# Substitutions in a minibinder against a Halomicroarcula marina DUF7342 protein

Target, a DUF7342 family protein from Halomicroarcula marina (possibly one domain of it): MVSSVHESVQADPNWVTLLENVYGASETDRRVFAVIADLDGPVTVDEIAERIHRHRSTVSRSLTRLVDAGLIERMTRDDSGPSYRYVYRMRDADALADEMHRLLSAWYVRMDERIGEFARQSA

Starting binder, 69 residues: SKREEMEDQIARIDAELERVEDEDAREFLRKRRGIIEQLLAVGPENSVASRLWDEVNPDIEAFLARLNQ

Backbone model:
Amino acid sequence: MVSSVHESVQADPNWVTLLENVYGASETDRRVFAVIADLDGPVTVDEIAERIHRHRSTVSRSLTRLVDAGLIERMTRDDSGPSYRYVYRMRDADALADEMHRLLSAWYVRMDERIGEFARQSA
Amino acid sequence: SKREEMEDQIARIDAELERVEDEDAREFLRKRRGIIEQLLAVGPENSVASRLWDEVNPDIEAFLARLNQ
Repeated sequence: MVSSVHESVQADPNWVTLLENVYGASETDRRVFAVIADLDGPVTVDEIAERIHRHRSTVSRSLTRLVDAGLIERMTRDDSGPSYRYVYRMRDADALADEMHRLLSAWYVRMDERIGEFARQSA
Repeated sequence: SKREEMEDQIARIDAELERVEDEDAREFLRKRRGIIEQLLAVGPENSVASRLWDEVNPDIEAFLARLNQ
């Protein structure tokens, strides 16, 4: 049985640790990310704000941070109206996992160095 | 660009690895080279990769400056 990414984000505290420590994700960022994973499709800022009971502006800023960090993707909805909307969804799982591995590896080496610096200063 | 900075720093590290014999210095350089490679693979446009680069690169510059003394 294969667990989906959205189920892992909600049930596994190690996902919270990864998002918080490696990605610098705030509580709001993690909630927005989890909702996108759970909804399994492109969603608008208004749909997310309604789901988590937060102001639209707060959710919009969170979505920008999540897109910039590479955790989700932003798309333009293609319709015939005079204006368009941004929609958001999970990235391809394999591509995201590959990036997560690389960033975690770099983060770990940096943290290992900080531990070494502490030991040298304490001597 | 940050991509060019990262690539230039790898080249500088590789040059130092050809001449530096001290194992502690070599390990420092190898670890930092590995970090830069991971960040390049993600891409400097990624905000996390960009932040990690900004945190790592000053330490590398300081270390390289000490090696030239």

The site was mostly helical. One stretch of the target, from E99 to E113, presented hydrophobic L103, A106, W107 and V109 among charged side chains, including R102, R110 and D112. Target V22, Y23, D68 and A69 formed an adjoining patch. The binder met this surface with helices 2 and 3 and the loop between them.

Every structure and binding outcome here was computed, and none was measured.

## Design 1: N46S

Against the starting binder, N46S likely lost on binding by a large margin. Binder N46, in the loop, had hydrogen-bonded to the backbone of target A69. With serine, no reliable bound arrangement emerged. The shorter side chain may have been unable to reach that backbone or to support the loop's shape.

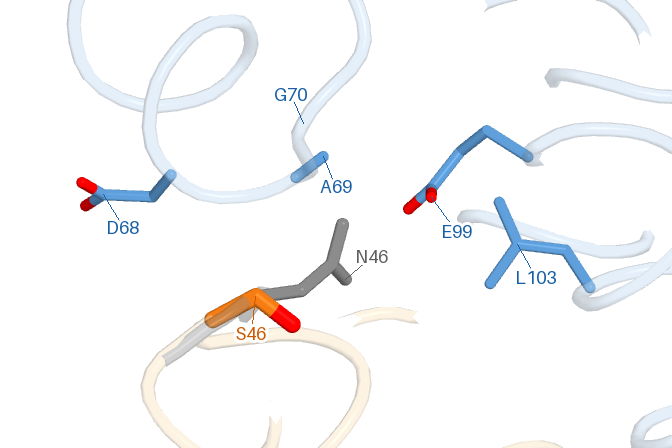
N46S near target D68, A69 and E99, with the old side chain in gray, the new one in orange and target residues in blue. Throughout, dashed lines are the polar contacts of just the one model drawn; the text goes by what most predictions agree on, which may be fewer bonds.

## Design 2: Q38N

My read on Q38N was a probable gain in affinity. On binder helix 2, both amides lay against target R102 and hydrogen-bonded to it. Asparagine is a methylene shorter and may have cost less to hold in place, but the contacts themselves did not explain the gain. This became the best design so far.

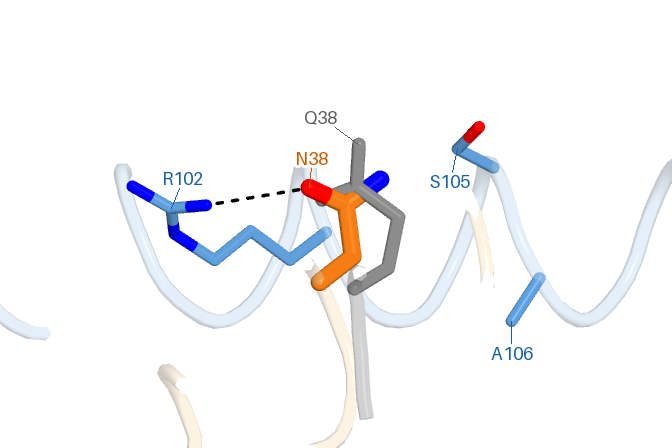
Q38N beside target R102, S105 and A106.

## Design 3: N38L

With N38L, predicted engagement of the target waned. Leucine touched target R102, S105 and A106 but could not make the hydrogen bond to R102. New polar contacts elsewhere, from binder K31 to target D112 and binder N46 to target E99, did not rescue it. I inferred that R102 preferred a polar partner, and N38 stayed.

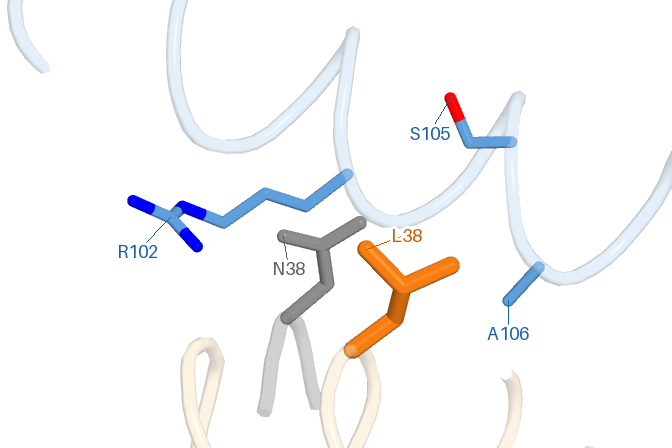
N38L with target R102, S105 and A106.

## Design 4: I35Y

Against the best design so far, I35Y likely lost on binding. Binder I35, on helix 2, had rested on target S105, A106 and V109, and tyrosine kept only A106 and V109. A large ring with a polar tip may have fitted poorly so close to the target helix. I35 was retained.

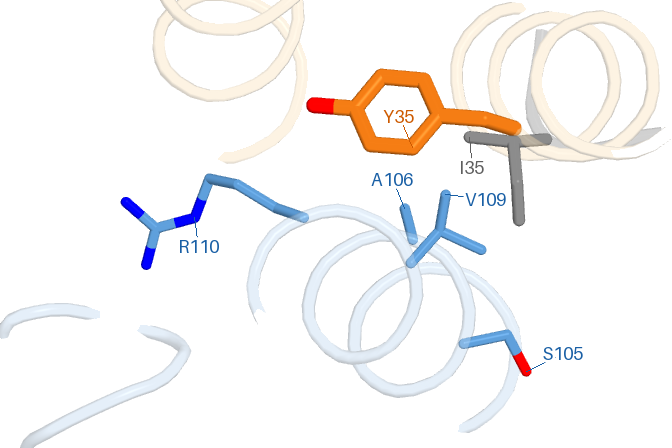
I35Y facing target S105, A106 and V109.

## Design 5: E55V

E55V probably cost affinity. Binder E55, on helix 3, had formed a salt bridge with target R110, whereas valine merely touched that arginine. Binder R51 also moved its backbone hydrogen bond from target V22 to Y23. The missing charge pair seemed the simplest explanation, though valine is also a poorer helix former. E55 stayed.

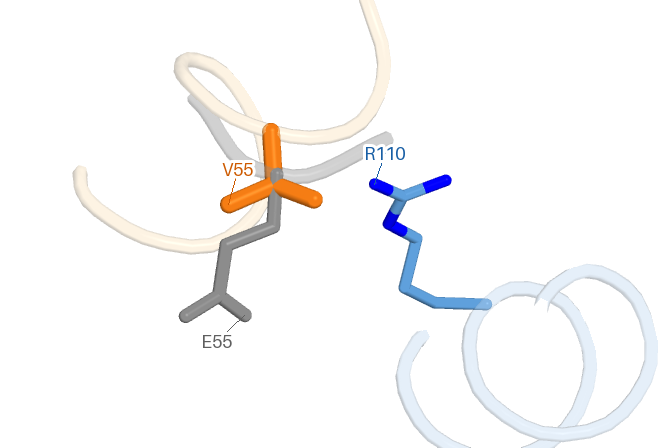
E55V next to target R110.

## Design 6: R32A

Modelled engagement weakened with R32A. Binder R32, on helix 2, had leaned on target V109 and paired with the charge of E113, while alanine made no lasting contact with the target. The position apparently needed a side chain able to reach across, and the substitution was dropped.

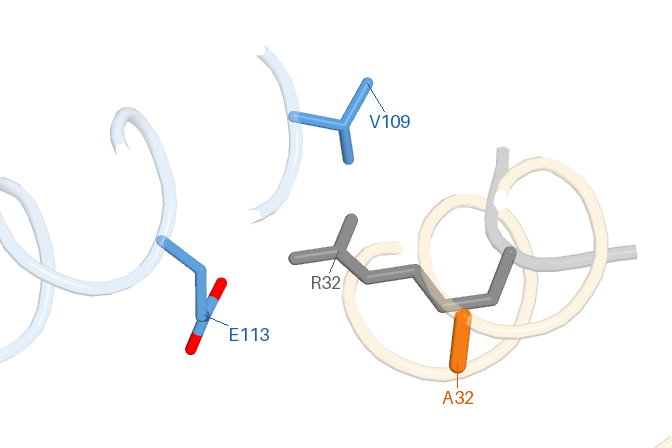
R32A opposite target V109 and E113.

## Design 7: I35Y, V42H and L52Y

Together, I35Y, V42H and L52Y likely lost heavily on binding. Binder V42 on helix 2 had contacted target E99, R102 and L103, and binder L52 on helix 3 had covered L103 and W107. The variant had no dependable docked structure. Replacing aliphatic side chains with partly polar rings may have crowded the interface. I35Y had already been unfavorable alone, but each substitution's share was unknown, and none was kept.

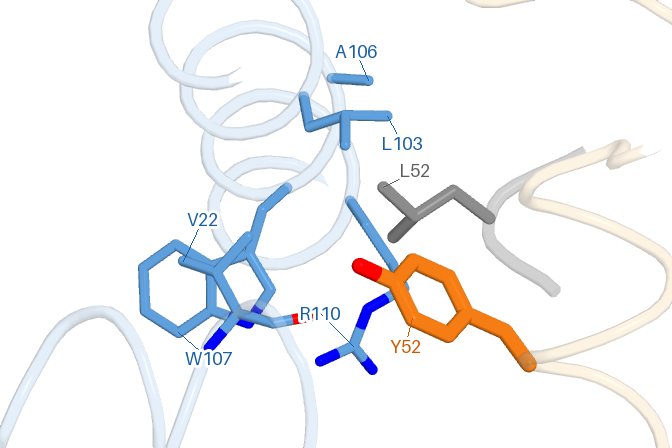
L52Y, overlaid on the earlier design's pose, near target L103, W107 and R110.

## Design 8: N38H, A49Q and V56A

I read N38H, A49Q and V56A as a probable large loss in affinity. Binder N38 had bonded to target R102. On helix 3, binder A49 had grazed target L103 and V56 had rested against R110. The new complex was too uncertain to interpret, so I could not separate the effects of a changed partner for R102, added bulk at 49 and lost bulk at 56. All were discarded.

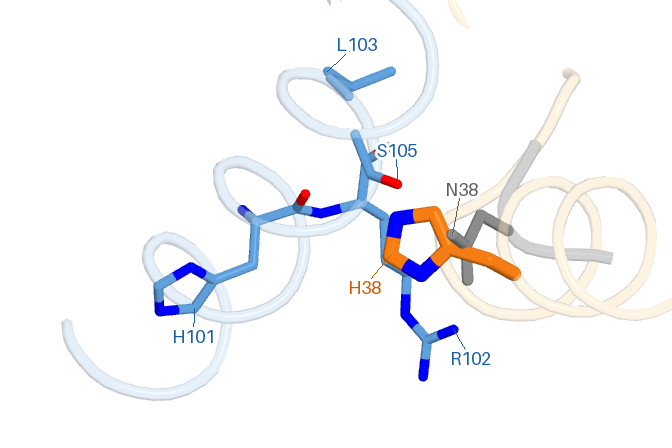
N38H, placed on the earlier design's pose, near target R102, L103 and S105.

## Design 9: R32Q

With R32Q, predicted engagement intensified greatly. Binder Q32 hydrogen-bonded to target E113, replacing arginine's salt bridge and giving up its contact with V109. Elsewhere, binder K31 paired with target D112, binder D59 moved away from the like-charged E113, and binder L52 lost contact with target W107.

The K31 and D59 changes had also accompanied R32A, so they could not alone account for the gain. A neutral polar link to E113 seemed to suit the position, although the contacts did not show why it so outdid a salt bridge. This became the best design so far.

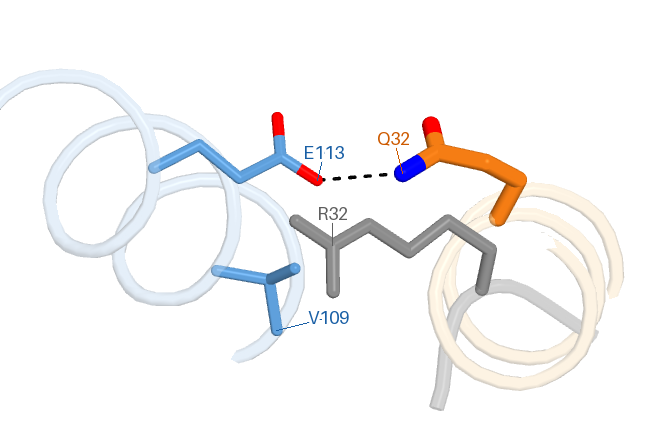
R32Q with target V109 and E113.

## Design 10: S47W

Against the best design so far, S47W likely lost badly on binding. Binder S47, at the start of helix 3, had hydrogen-bonded to the backbone of target D68 and A69, including a link from its own main chain to D68. Tryptophan lay against Y23, D68 and A69 but lost those bonds, and binder K31 lost its salt bridge to target D112. Extra surface apparently could not replace close polar contacts, so S47 stayed.

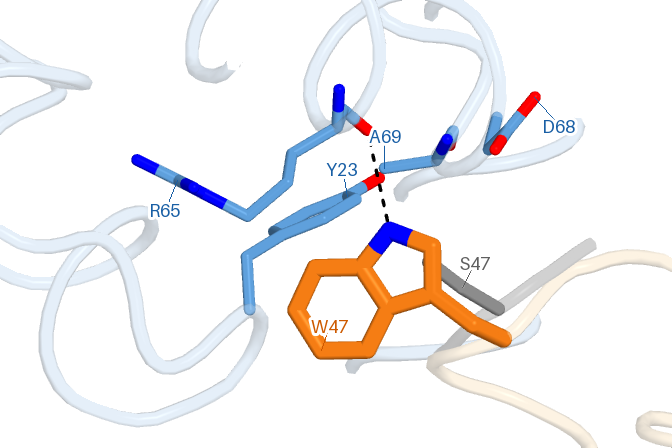
S47W among target Y23, D68 and A69.

## Design 11: F28R, A49M and D59Q

F28R, A49M and D59Q probably brought a steep drop in affinity. Binder F28 on helix 2 and A49 had only brushed target E113 and L103, respectively, while binder D59 on helix 3 had formed salt bridges with R110 and R114. No trustworthy binding geometry was found. Losing the acid could have mattered, as could disturbing the binder's own fold at 28 or 49. None was carried forward.

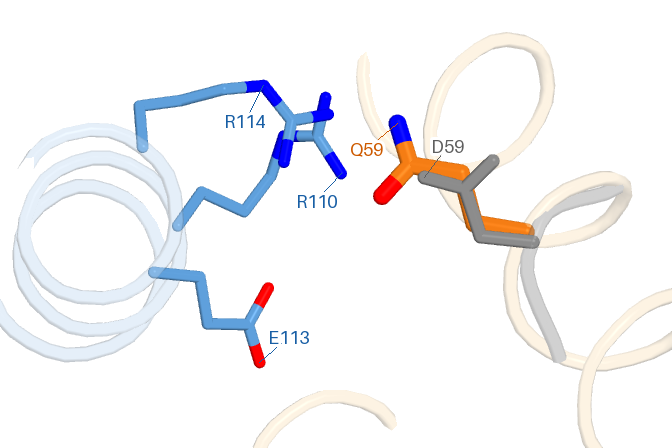
D59Q, superimposed on the earlier design's pose, near target R110, E113 and R114.

## Design 12: V42I

With V42I, predicted engagement persisted essentially unchanged. Isoleucine met the same target residues as valine, E99, R102 and L103, and binder L52 picked up a contact with target R110. The spot seemed to accommodate an extra carbon without rewarding it. V42 was retained.

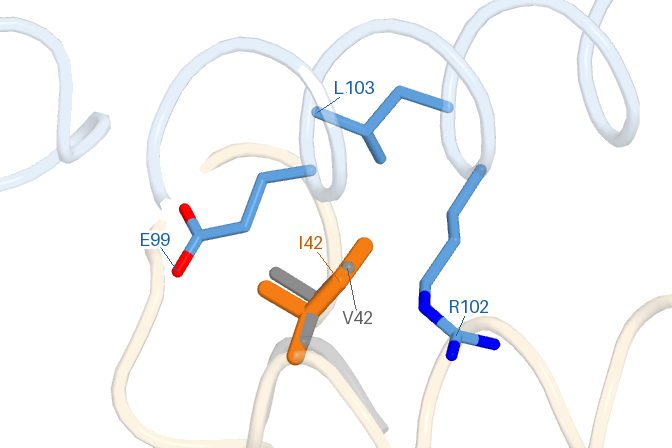
V42I against target E99, R102 and L103.

## Design 13: K31R, I35M and E45K

K31R, I35M and E45K together likely tied with the best design so far on binding. On binder helix 2, R31 preserved the salt bridge to target D112 but left V109, and M35 kept A106 and V109 but left R110. Binder loop position 45 only skimmed target D68 with either charge. Preserving the main interactions was consistent with a tie, although opposing effects could have cancelled. The set was not adopted.

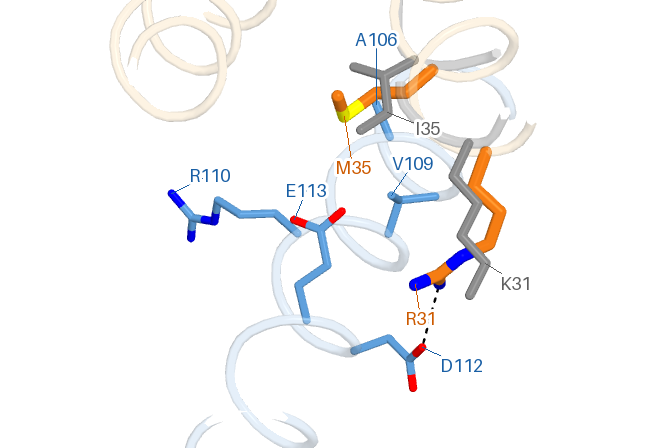
I35M and K31R near target A106, V109 and D112.

## Design 14: Q32I

My read on Q32I was a probable large loss in affinity. Isoleucine could not hydrogen-bond to target E113 and found no stable contact in its place. Binder V56 also came away from target R110. Together with R32A, this suggested that position 32 needed polarity as well as reach. Q32 stayed.

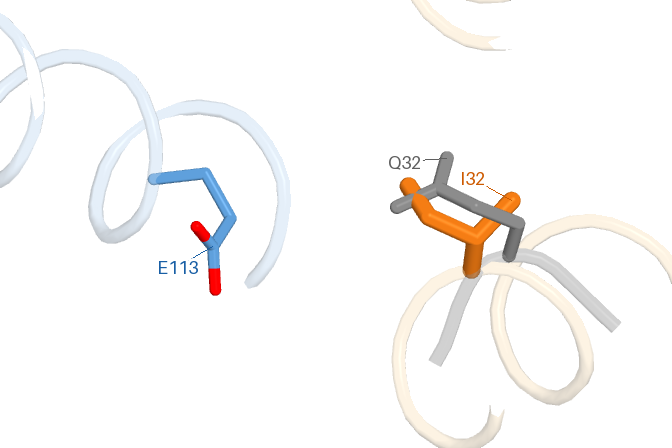
Q32I opposite target E113.

## Design 15: S47Y

Computed engagement fell sharply with S47Y. Binder Y47 touched target D68 and A69 and, unlike tryptophan, preserved the main-chain bond to D68. It still lost serine's other hydrogen bonds to the target backbone. Both aromatic results pointed to a need for a small hydroxyl held close to that backbone, and S47 was kept.

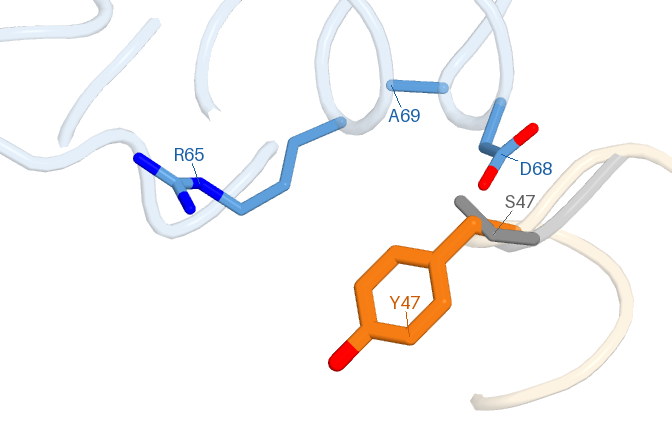
S47Y beside target R65, D68 and A69.

## Design 16: R51L

Against the best design so far, R51L likely lost on binding. Binder R51 had reached from helix 3 to hydrogen-bond with the backbone of target V22. Leucine, shorter and lacking a side-chain donor, made no persistent contact. That long polar reach appeared useful, so R51 remained.

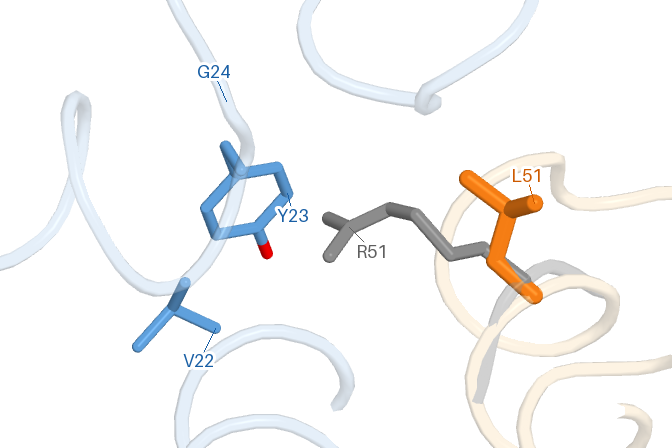
R51L near target V22, Y23 and G24.

## Design 17: I35A, N38D and V56I

I read I35A, N38D and V56I as a probable gain in affinity. Binder D38 turned the hydrogen bond with target R102 into a salt bridge. Binder A35 still touched target A106 and V109 but no longer R110, while I56 kept R110 and added A106. Binder L39, L52 and E55 gained contacts with target A106, W107 and R110, respectively, and binder K31 slipped off V109.

Charge pairing and a redistribution of bulk around A106 were both plausible causes, but no substitution was tested alone. All three entered the new best design so far.

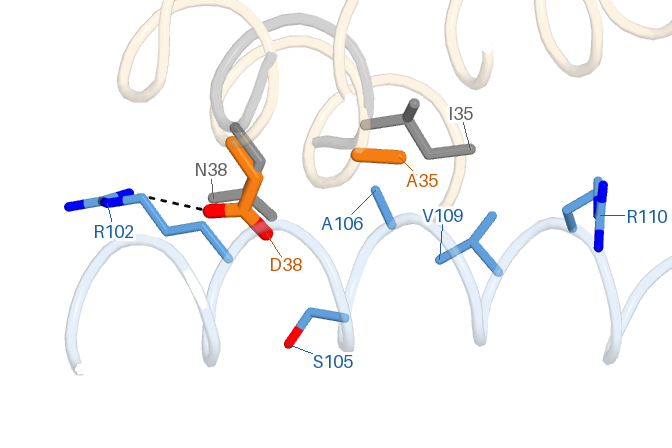
I35A and N38D facing target R102, A106 and V109.

## Design 18: A35G, E45L and E55R

With A35G, E45L and E55R, predicted engagement waned steeply. The binder shifted on the target. Its G35 lost V109 and scarcely reached A106, which binder I56 also left. Binder R55 gave up the salt bridge and hardly met target R110, while position 45 remained marginal to D68. Charge repulsion at 55 and a glycine within helix 2 were reasonable suspects, though their effects could not be separated. The set was rejected.

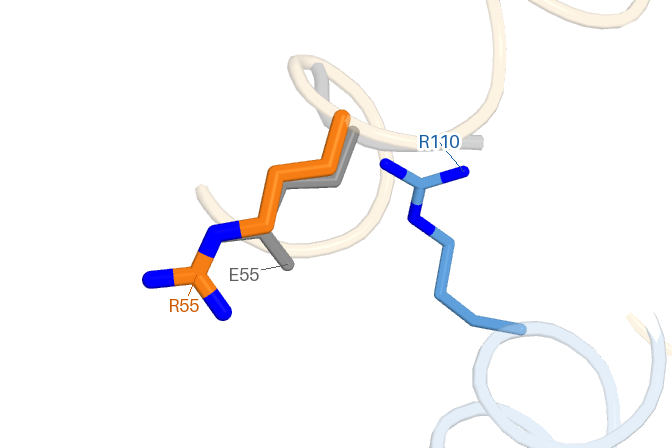
E55R next to target R110.

## The final design

Design 17 was the best overall, carrying R32Q, I35A, N38D and V56I. It had a confidently modelled interface and was predicted to bind far better than the starting binder.

Final sequence: SKREEMEDQIARIDAELERVEDEDAREFLRKQRGAIEDLLAVGPENSVASRLWDEINPDIEAFLARLNQ

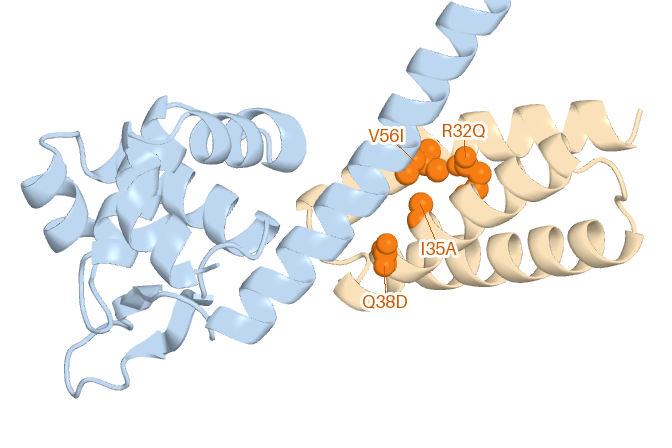
The final complex, with the target in pale blue, the binder in pale orange and side chains that differ from the start as orange spheres.

## What the predictions favored

At one end of the interface, the predictions favored binder side chains that hydrogen-bonded to the target backbone: N46 to A69, a small S47 to D68 and A69, and a long R51 to V22.

In the middle, they favored aliphatic packing. Binder V42 and V48 covered target L103, L52 met W107, and A35, L39 and I56 gathered around A106. Position 42 accepted valine or isoleucine. The support for A35 and I56 came only as part of a combination, and V48 and L39 were never varied.

Around that center, the favored binder had a short amide or acid at 38 for target R102, an acid at 55 for R110 and a base at 31 for D112. Glutamine was the best residue tried at binder position 32, facing target E113, although that hydrogen bond was not among the final model's steady contacts.

The predictions argued against aromatic rings at binder positions 35 and 47, serine at 46, and nonpolar replacements at 32, 38, 51 and 55.